A single tryptophan sits on the strand through which the NrdR-like N-terminal domain-containing protein of Eubacteriales meets the 93-residue minibinder considered here. All structures and effects on binding described below are computed, and none has been measured.

The target sequence is: MNCIKCGSSQVHVIDTRAKGPRRIYRRRDCLACGYRWTTVELPAGDLRRAVDALNGLEERHGKKHTAKR

The starting binder sequence is: DMREYLQREAIRVAKLVVDYREMGMTKKNQRKLRRDVERLLKKYMGARILRMEFEKDAVEITFRDSRGTSYIIRVTFEGDMVTIANAALPPGQ

Structure prediction before any mutation:
């Protein structure tokens, strides 16, 4: 994966963490520009469950269906 | 911190991207996806899309909030797995 900020290929992973089954968080660092960011890797089928959890937290304020399914 | 908030919104964006990809990433569906992503980013970040690029195995979205901060969300596909990258850019980028 190239640097999300500058496009350099000089990127390395500085930390990897699993947060639940089949979900991997990686912290990445660009050696060219020094920017750091996080990526989340998970099965596509798990996205519905992840979004439902986020939406559940938001529903107590009446915010729903602004983003289409 | 905006990093965690951005990450939550990136997950919501990725769900939309995956849904449209499963239906077929036609030009019509690309326009619908852009519209849906715009609504989501406006609601949760007060943001508008600057660029949306479609690649064979990725969709990349650049957007800016009302304070002028630019962000990138990139959704990449490999088999059944999705990788969601997100970043905020420094002011003046």

The binder's fourth strand pairs with this target strand, V82 and I84 making backbone hydrogen bonds to target L42 and V40. On either side, binder D80 and A88 bond to target A44 and Y35. The binder's first helix lies against the target helix bearing L47, V51 and L54. Each variant is compared with the reference, the best design up to that point, which is initially the starting binder.

With D1S/V18Y in place, predicted binding is stronger than for the starting binder, and this variant becomes the reference. Binder position 1 has no stable contact in either form. In the first helix, Y18 rests on target A44 and L47 as valine did, while binder F77 gains target A44 and V82 gains target L42 and L47. The larger ring may consolidate this hydrophobic cluster, although its effect is not isolated.

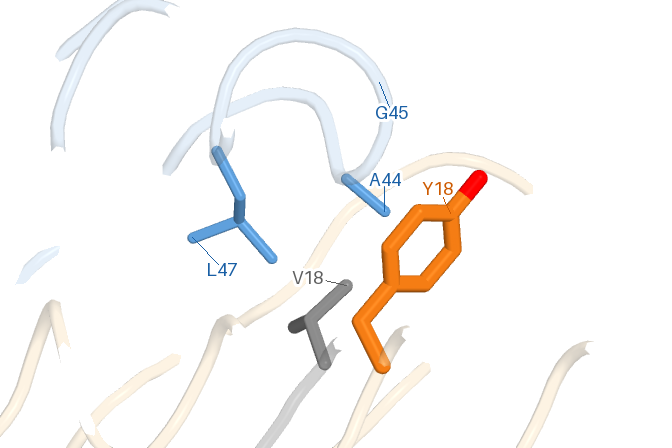
V18Y beside target A44, G45 and L47, with the old side chain in gray, the new one in orange and target residues in blue. The close-ups each come from a single predicted structure, whose polar contacts are dashed; the text follows the consensus of the predictions, so the two can differ.

Upon mutation to R12K/A14L, the complex is predicted to form less readily. In the reference, binder R12 lies against target L54, hydrogen-bonds to N55 and forms a salt bridge with E58. Lysine only grazes L54 and E58, perhaps because it lacks arginine's broad, multiply bonding guanidinium group. Binder L14 finds no lasting partner and the pose shifts, so either helix mutation could be responsible.

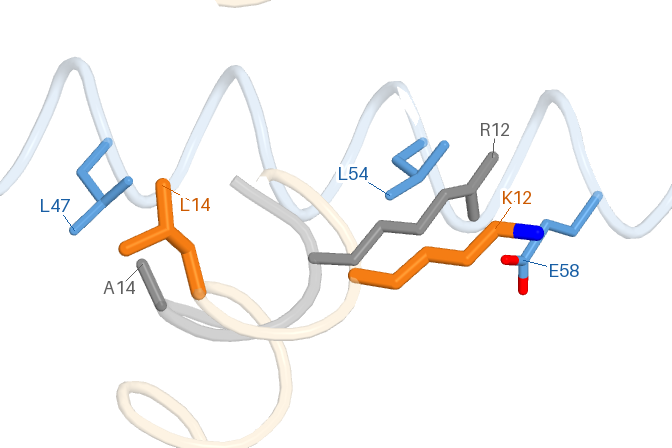
R12K/A14L near target L47, L54 and E58, with the old binder laid onto the new pose.

Introduced into the reference, D80I/A87V produces a large loss in predicted binding. The original residues hold opposite ends of the paired strand, binder D80 through its backbone bond to target A44 and binder A87 against target Y35 and W37. The variant cannot be placed reliably on the target, so no new contacts are available to explain the loss.

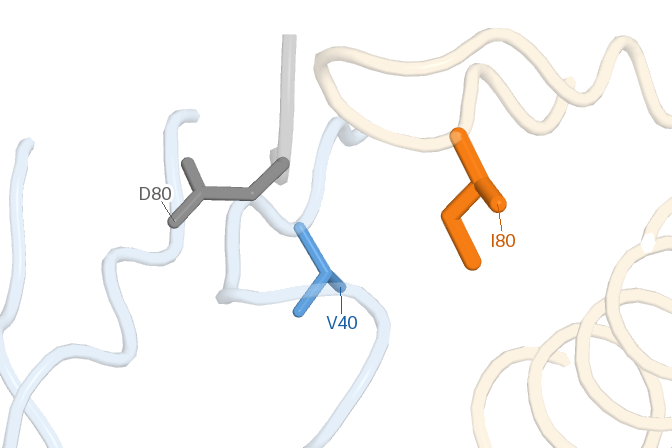
D80I and target V40, with the variant laid onto the earlier design's pose.

Once I11W/N86S is introduced, the modelled interaction persists at about the same strength, and the reference is kept. In the first helix, W11 exchanges isoleucine's contact with target L54 for a wider surface on R23, V40, L42, L47 and A50. In the fourth strand, S86 loses asparagine's backbone bond to target T38. The two effects may offset each other.

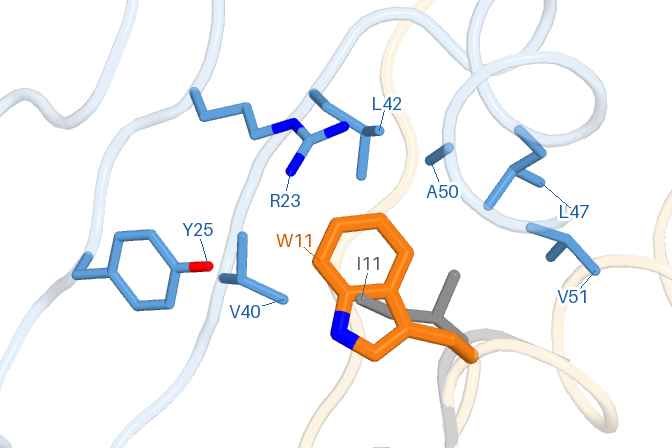
I11W among target R23, V40, L42, L47 and A50.

Predicted affinity for the R12P/D80L variant goes down sharply, and no dependable pose emerges. Proline cannot reproduce the bonds from binder R12 to target N55 and E58, and it tends to disrupt helices. Leucine again replaces the aspartate of the binder loop with a hydrophobic residue, which might disturb the turn that meets target A44.

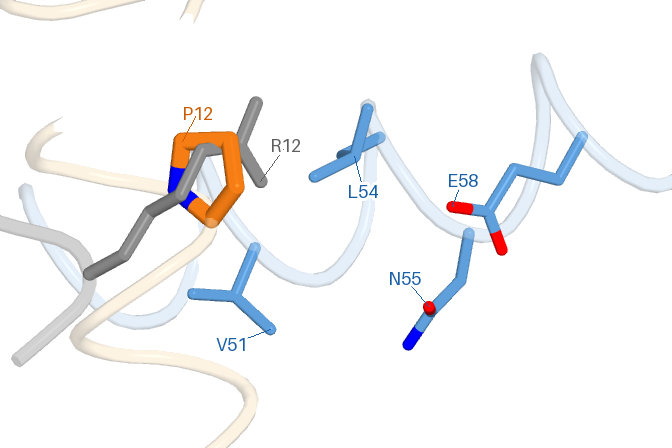
R12P beside target V51, L54, N55 and E58.

The Y18H/A85L mutations leave predicted affinity about the same and are not retained. Binder H18 keeps target L47 but loses A44, whereas L85 in the fourth strand extends from target M1 to I4, W37 and T39. Either both changes are tolerated, or added packing at one site compensates for a smaller ring at the other.

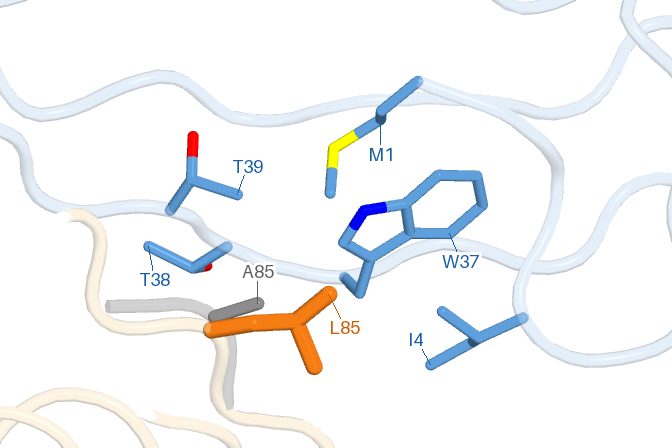
A85L with target M1, I4, W37, T38 and T39.

With A14L/I84V in place, computed binding is weaker than for the reference. Binder L14 presses on target L47, which alanine only brushed, and V84 preserves the backbone bond to target V40. The pose shifts, however, separating binder Q7 and R8 from target Y25 and L54. Extra bulk under the helix or a shorter side chain on the strand could underlie this movement.

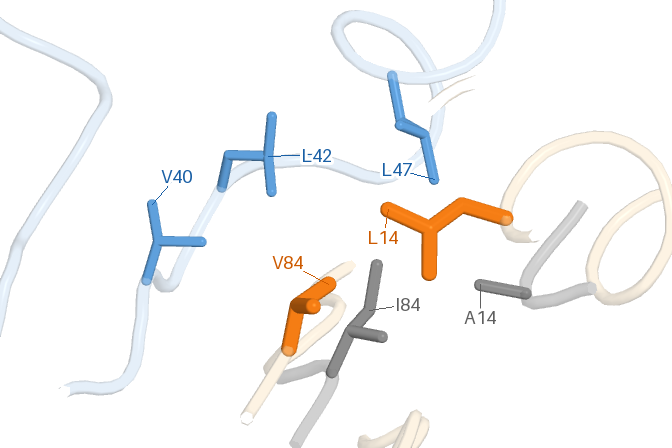
I84V and A14L near target V40, L42 and L47.

Upon mutation to R12K/I84F, the complex is expected to form less readily. Binder K12 keeps the salt bridge to target E58 but gives up L54 and N55. Binder F84 retains its backbone bond and adds packing on target V40 and L42, yet nearby binder F77, V82 and T83 lose contacts, suggesting that the ring is accommodated at its neighbours' expense.

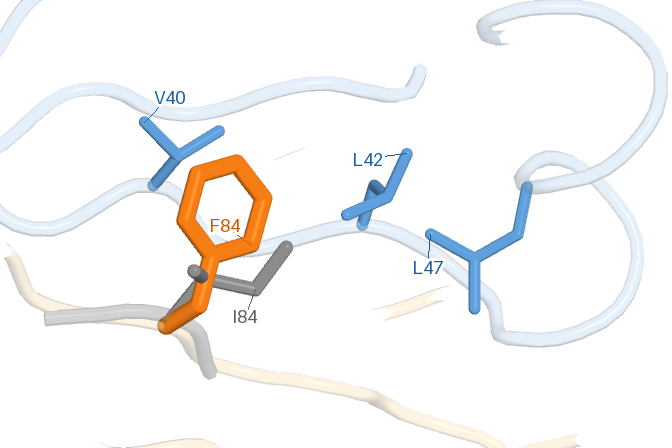
I84F beside target V40, L42 and L47.

Introduced into the reference, R21H/V82A produces no net change in predicted binding and is set aside. Binder position 21 has no persistent target contact as either residue. A82 loses valine's packing on target L42 and L47 but keeps the backbone bond to L42 and the contact with A44, so the backbone may matter most here.

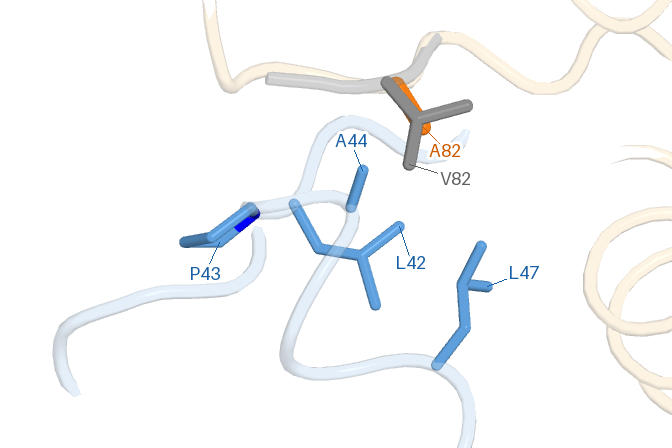
V82A with target L42, P43, A44 and L47.

Once I72W/A88V is introduced, the predicted interaction is about as strong as before, and the reference stands. In the binder's third strand, tryptophan meets target I4 just as isoleucine did, finding no new partner for its larger surface. Binder V88 loses the backbone bond to target Y35, with no evident net cost.

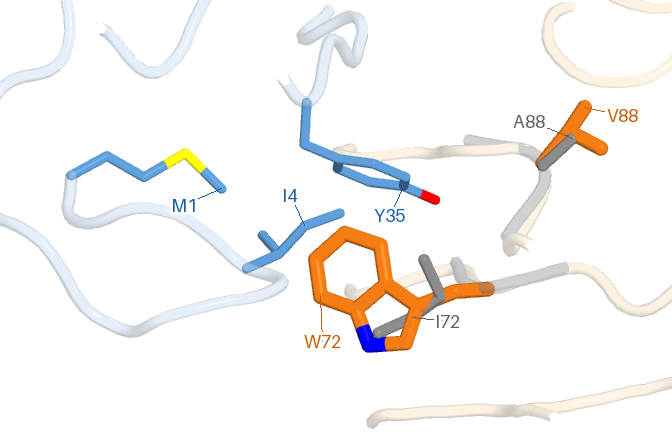
I72W and A88V near target M1, I4 and Y35.

Predicted affinity for the A87G/P90I variant goes up, making it the new reference. Both positions actually lose contact: binder G87 gives up alanine's packing on target Y35 and W37, and I90 gives up proline's on target K5 and Y35. Meanwhile, binder A85 gains target I4 and binder L89 gains target K5. A more flexible strand end and loop may let these neighbours settle, though the contacts offer only an indirect explanation.

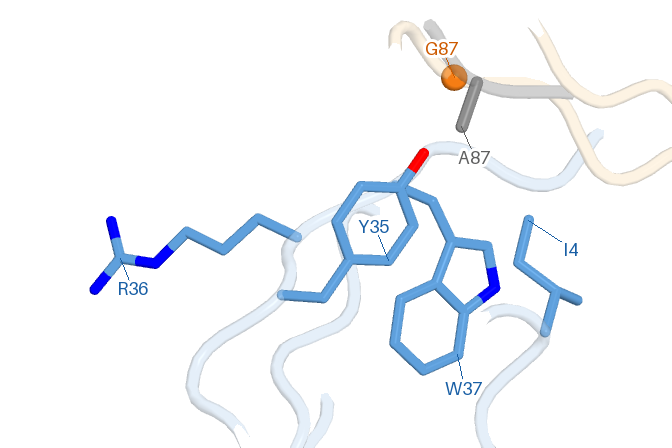
A87G beside target I4, Y35, R36 and W37.

The T83R/A88G mutations spare predicted affinity without improving it, and are not carried forward. Where threonine touched only target T39, binder R83 also reaches M1 and forms a salt bridge with E41, but approaches the like charge of target R28. Binder G88 loses the bond to target Y35, and L89 leaves target K5. These costs plausibly cancel the new ion pair.

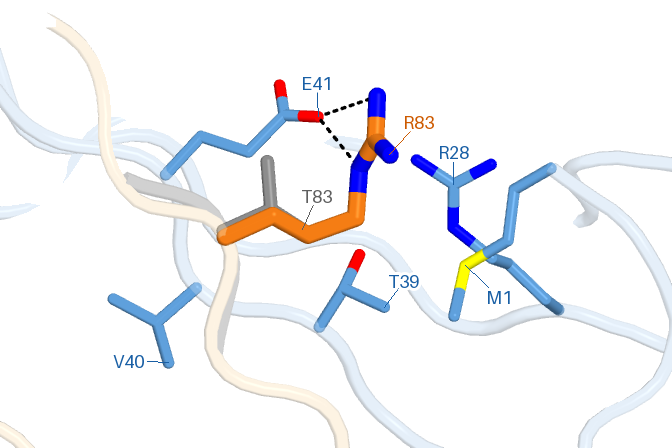
T83R among target M1, R28, T39 and E41.

With I84A/A85I in place, modelled binding is far weaker than for the reference. Binder A84 still bonds to the backbone of target V40, and I85 adds target M1 and W37 to its contact with I4, but binder I72, F77 and V82 all lose packing. Since an earlier variant tolerated leucine at 85, lost hydrophobic bulk at 84 is a reasonable suspect, although isoleucine's branching at 85 could also contribute.

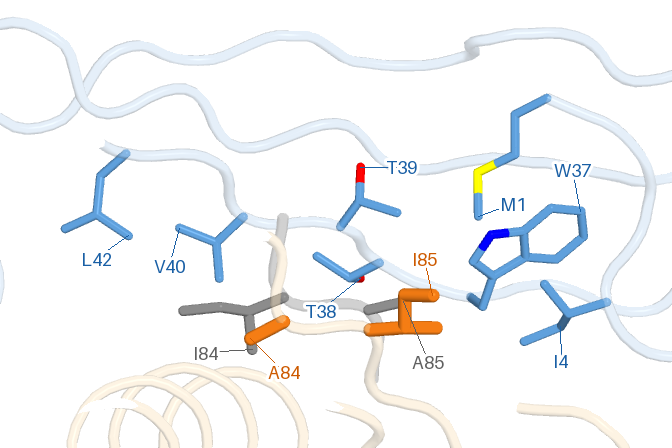
A85I and I84A with target M1, I4, W37, V40 and L42.

Upon mutation to R8I/A14V, the complex is predicted to form much less readily. In the first helix, I8 touches target L54 as arginine did, and V14 sits more fully on target L47. Further away, binder F77, V82 and A85 part from target A44, L42 and I4, respectively. The altered helix face may be incompatible with close seating of the sheet.

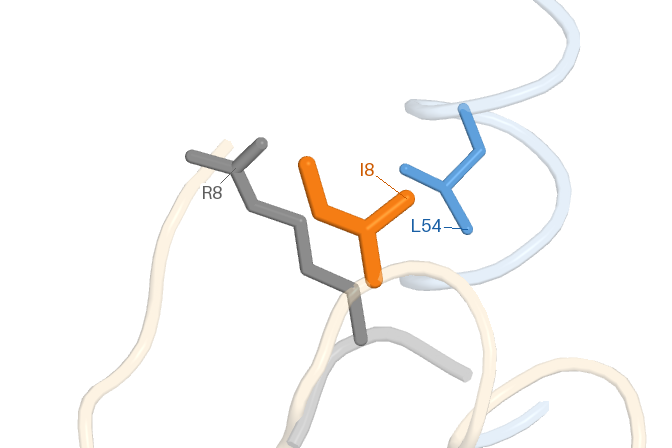
R8I against target L54, with the old binder laid onto the new pose.

Once E9V/N86M is introduced, the computed interaction strengthens, and both mutations enter the reference. Binder M86 keeps the backbone bond to target T38 and adds packing against it, as suits a long, flexible nonpolar side chain. In the first helix, E9 only grazed target R69 and V9 has no stable partner. Binder Y44, in the second helix, now touches and hydrogen-bonds to target E58. The gain cannot be divided between the two mutations.

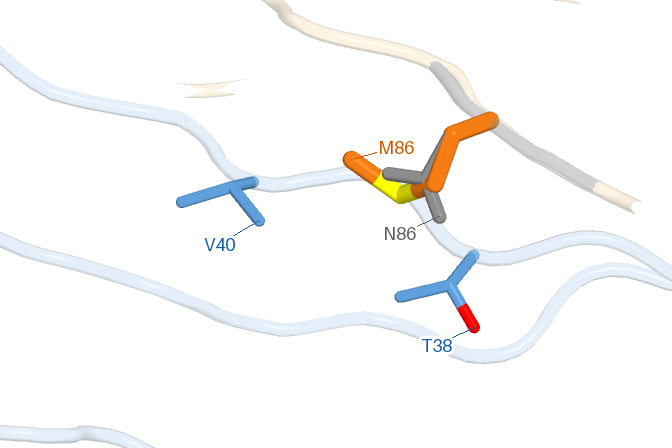
N86M beside target T38 and V40.

Predicted affinity for the Y44H/M81V variant stays about the same, leaving the reference unchanged. Binder H44 loses the hydrogen bond to target E58, and V81 merely skims the target where methionine covered its E41, L42 and P43. Neither set of side-chain contacts therefore appears essential.

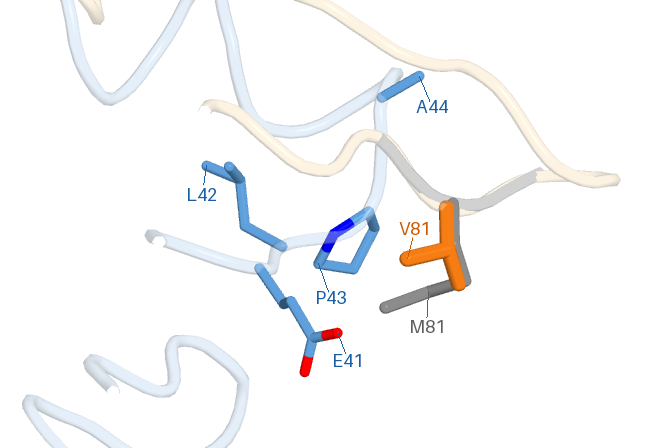
M81V with target E41, L42, P43 and A44.

The A14L/L89H mutations severely compromise predicted affinity. In the binder's terminal loop, H89 keeps target Y35 but loses K5. L14 remains on target L47, while binder R12 is drawn away from target L54 and N55, and Q7 from target T38. This again fits displacement of the helix by bulk at position 14, though a contribution from histidine is not excluded.

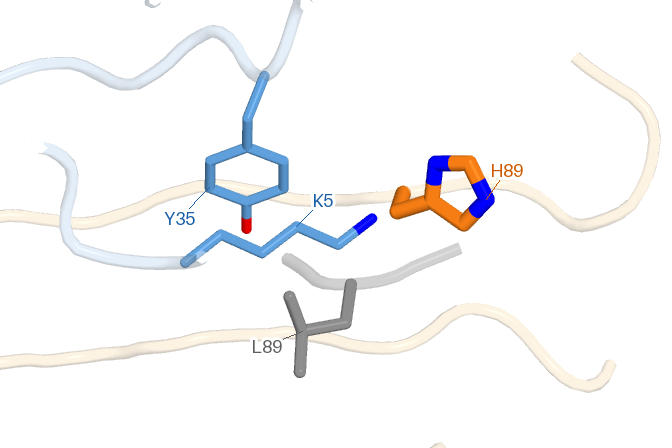
L89H near target K5 and Y35.

With K42L/A88P in place, expected binding is about the same as for the reference, which is retained. Position 42 in the binder's second helix has no steady partner on the target before or after. Binder P88 maintains the backbone bond to target Y35, presumably through its carbonyl, since proline has no amide hydrogen, although L89 slips off target K5.

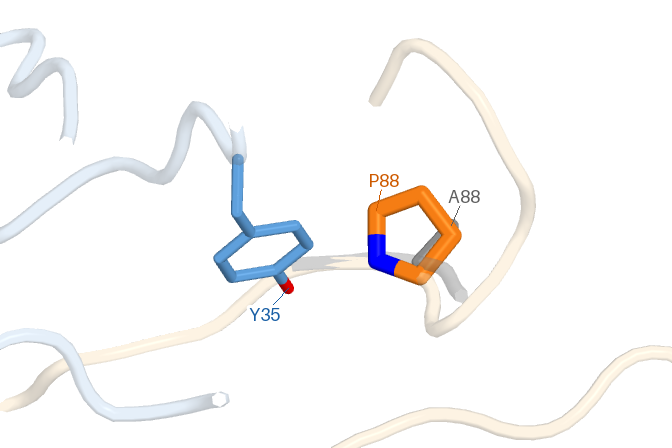
A88P beside target Y35.

Upon mutation to I11E/G87Y, the modelled complex forms far less readily. Binder E11 trades packing on target L54 for a salt bridge with R23, while binder R8 loses target L54 and R12 loses its bridge to target E58. Binder Y87 gains target I4, K5 and Y35, including a hydrogen bond to the I4 backbone. Placing a charge against a largely hydrophobic surface may outweigh these additions, or tyrosine may itself crowd the strand end.

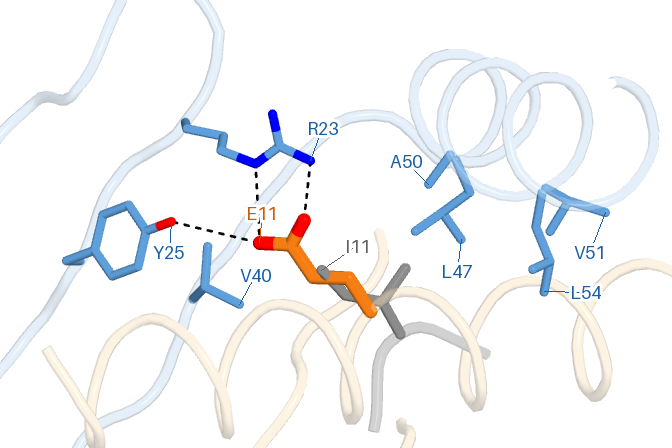
I11E among target R23, Y25, V40, L47 and L54.

The best design overall carries D1S/E9V/V18Y/N86M/A87G/P90I. It is predicted to bind far better than the starting binder, and its interface is modelled with confidence.

Its sequence is: SMREYLQRVAIRVAKLVYDYREMGMTKKNQRKLRRDVERLLKKYMGARILRMEFEKDAVEITFRDSRGTSYIIRVTFEGDMVTIAMGALIPGQ

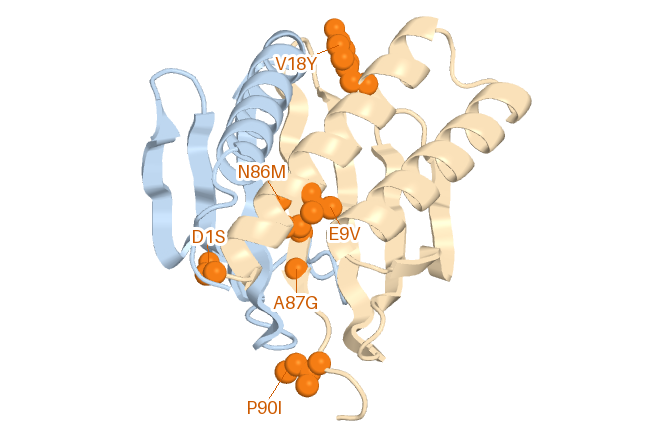
The final complex, with the target in pale blue, the binder in pale orange and side chains that differ from the start as orange spheres.

Taken together, the predictions favor a binder that pairs its backbone with target T38, V40, L42 and A44, here through binder positions 86, 84, 82 and 80. Along this segment they favor isoleucine at 84, where both smaller and larger replacements accompany losses, and aspartate over a hydrophobic residue at 80. Methionine at 86 and glycine at 87, the latter together with isoleucine in place of proline at 90, belong to improved variants. Binder positions 81, 82, 83 and 88 appear more permissive in their side chains.

On the binder's first helix, the predictions favor a nonpolar residue at 11, arginine at 12 to engage target L54, N55 and E58, a small alanine at 14 facing target L47, and tyrosine at 18 over target A44 and L47. They argue against a negative charge at binder position 11, lysine or proline at 12, and added bulk at 14. Because the mutations come in pairs, each preference remains an inference, but across the series new contacts seldom improve predicted binding when they come at the cost of the existing helix and strand packing.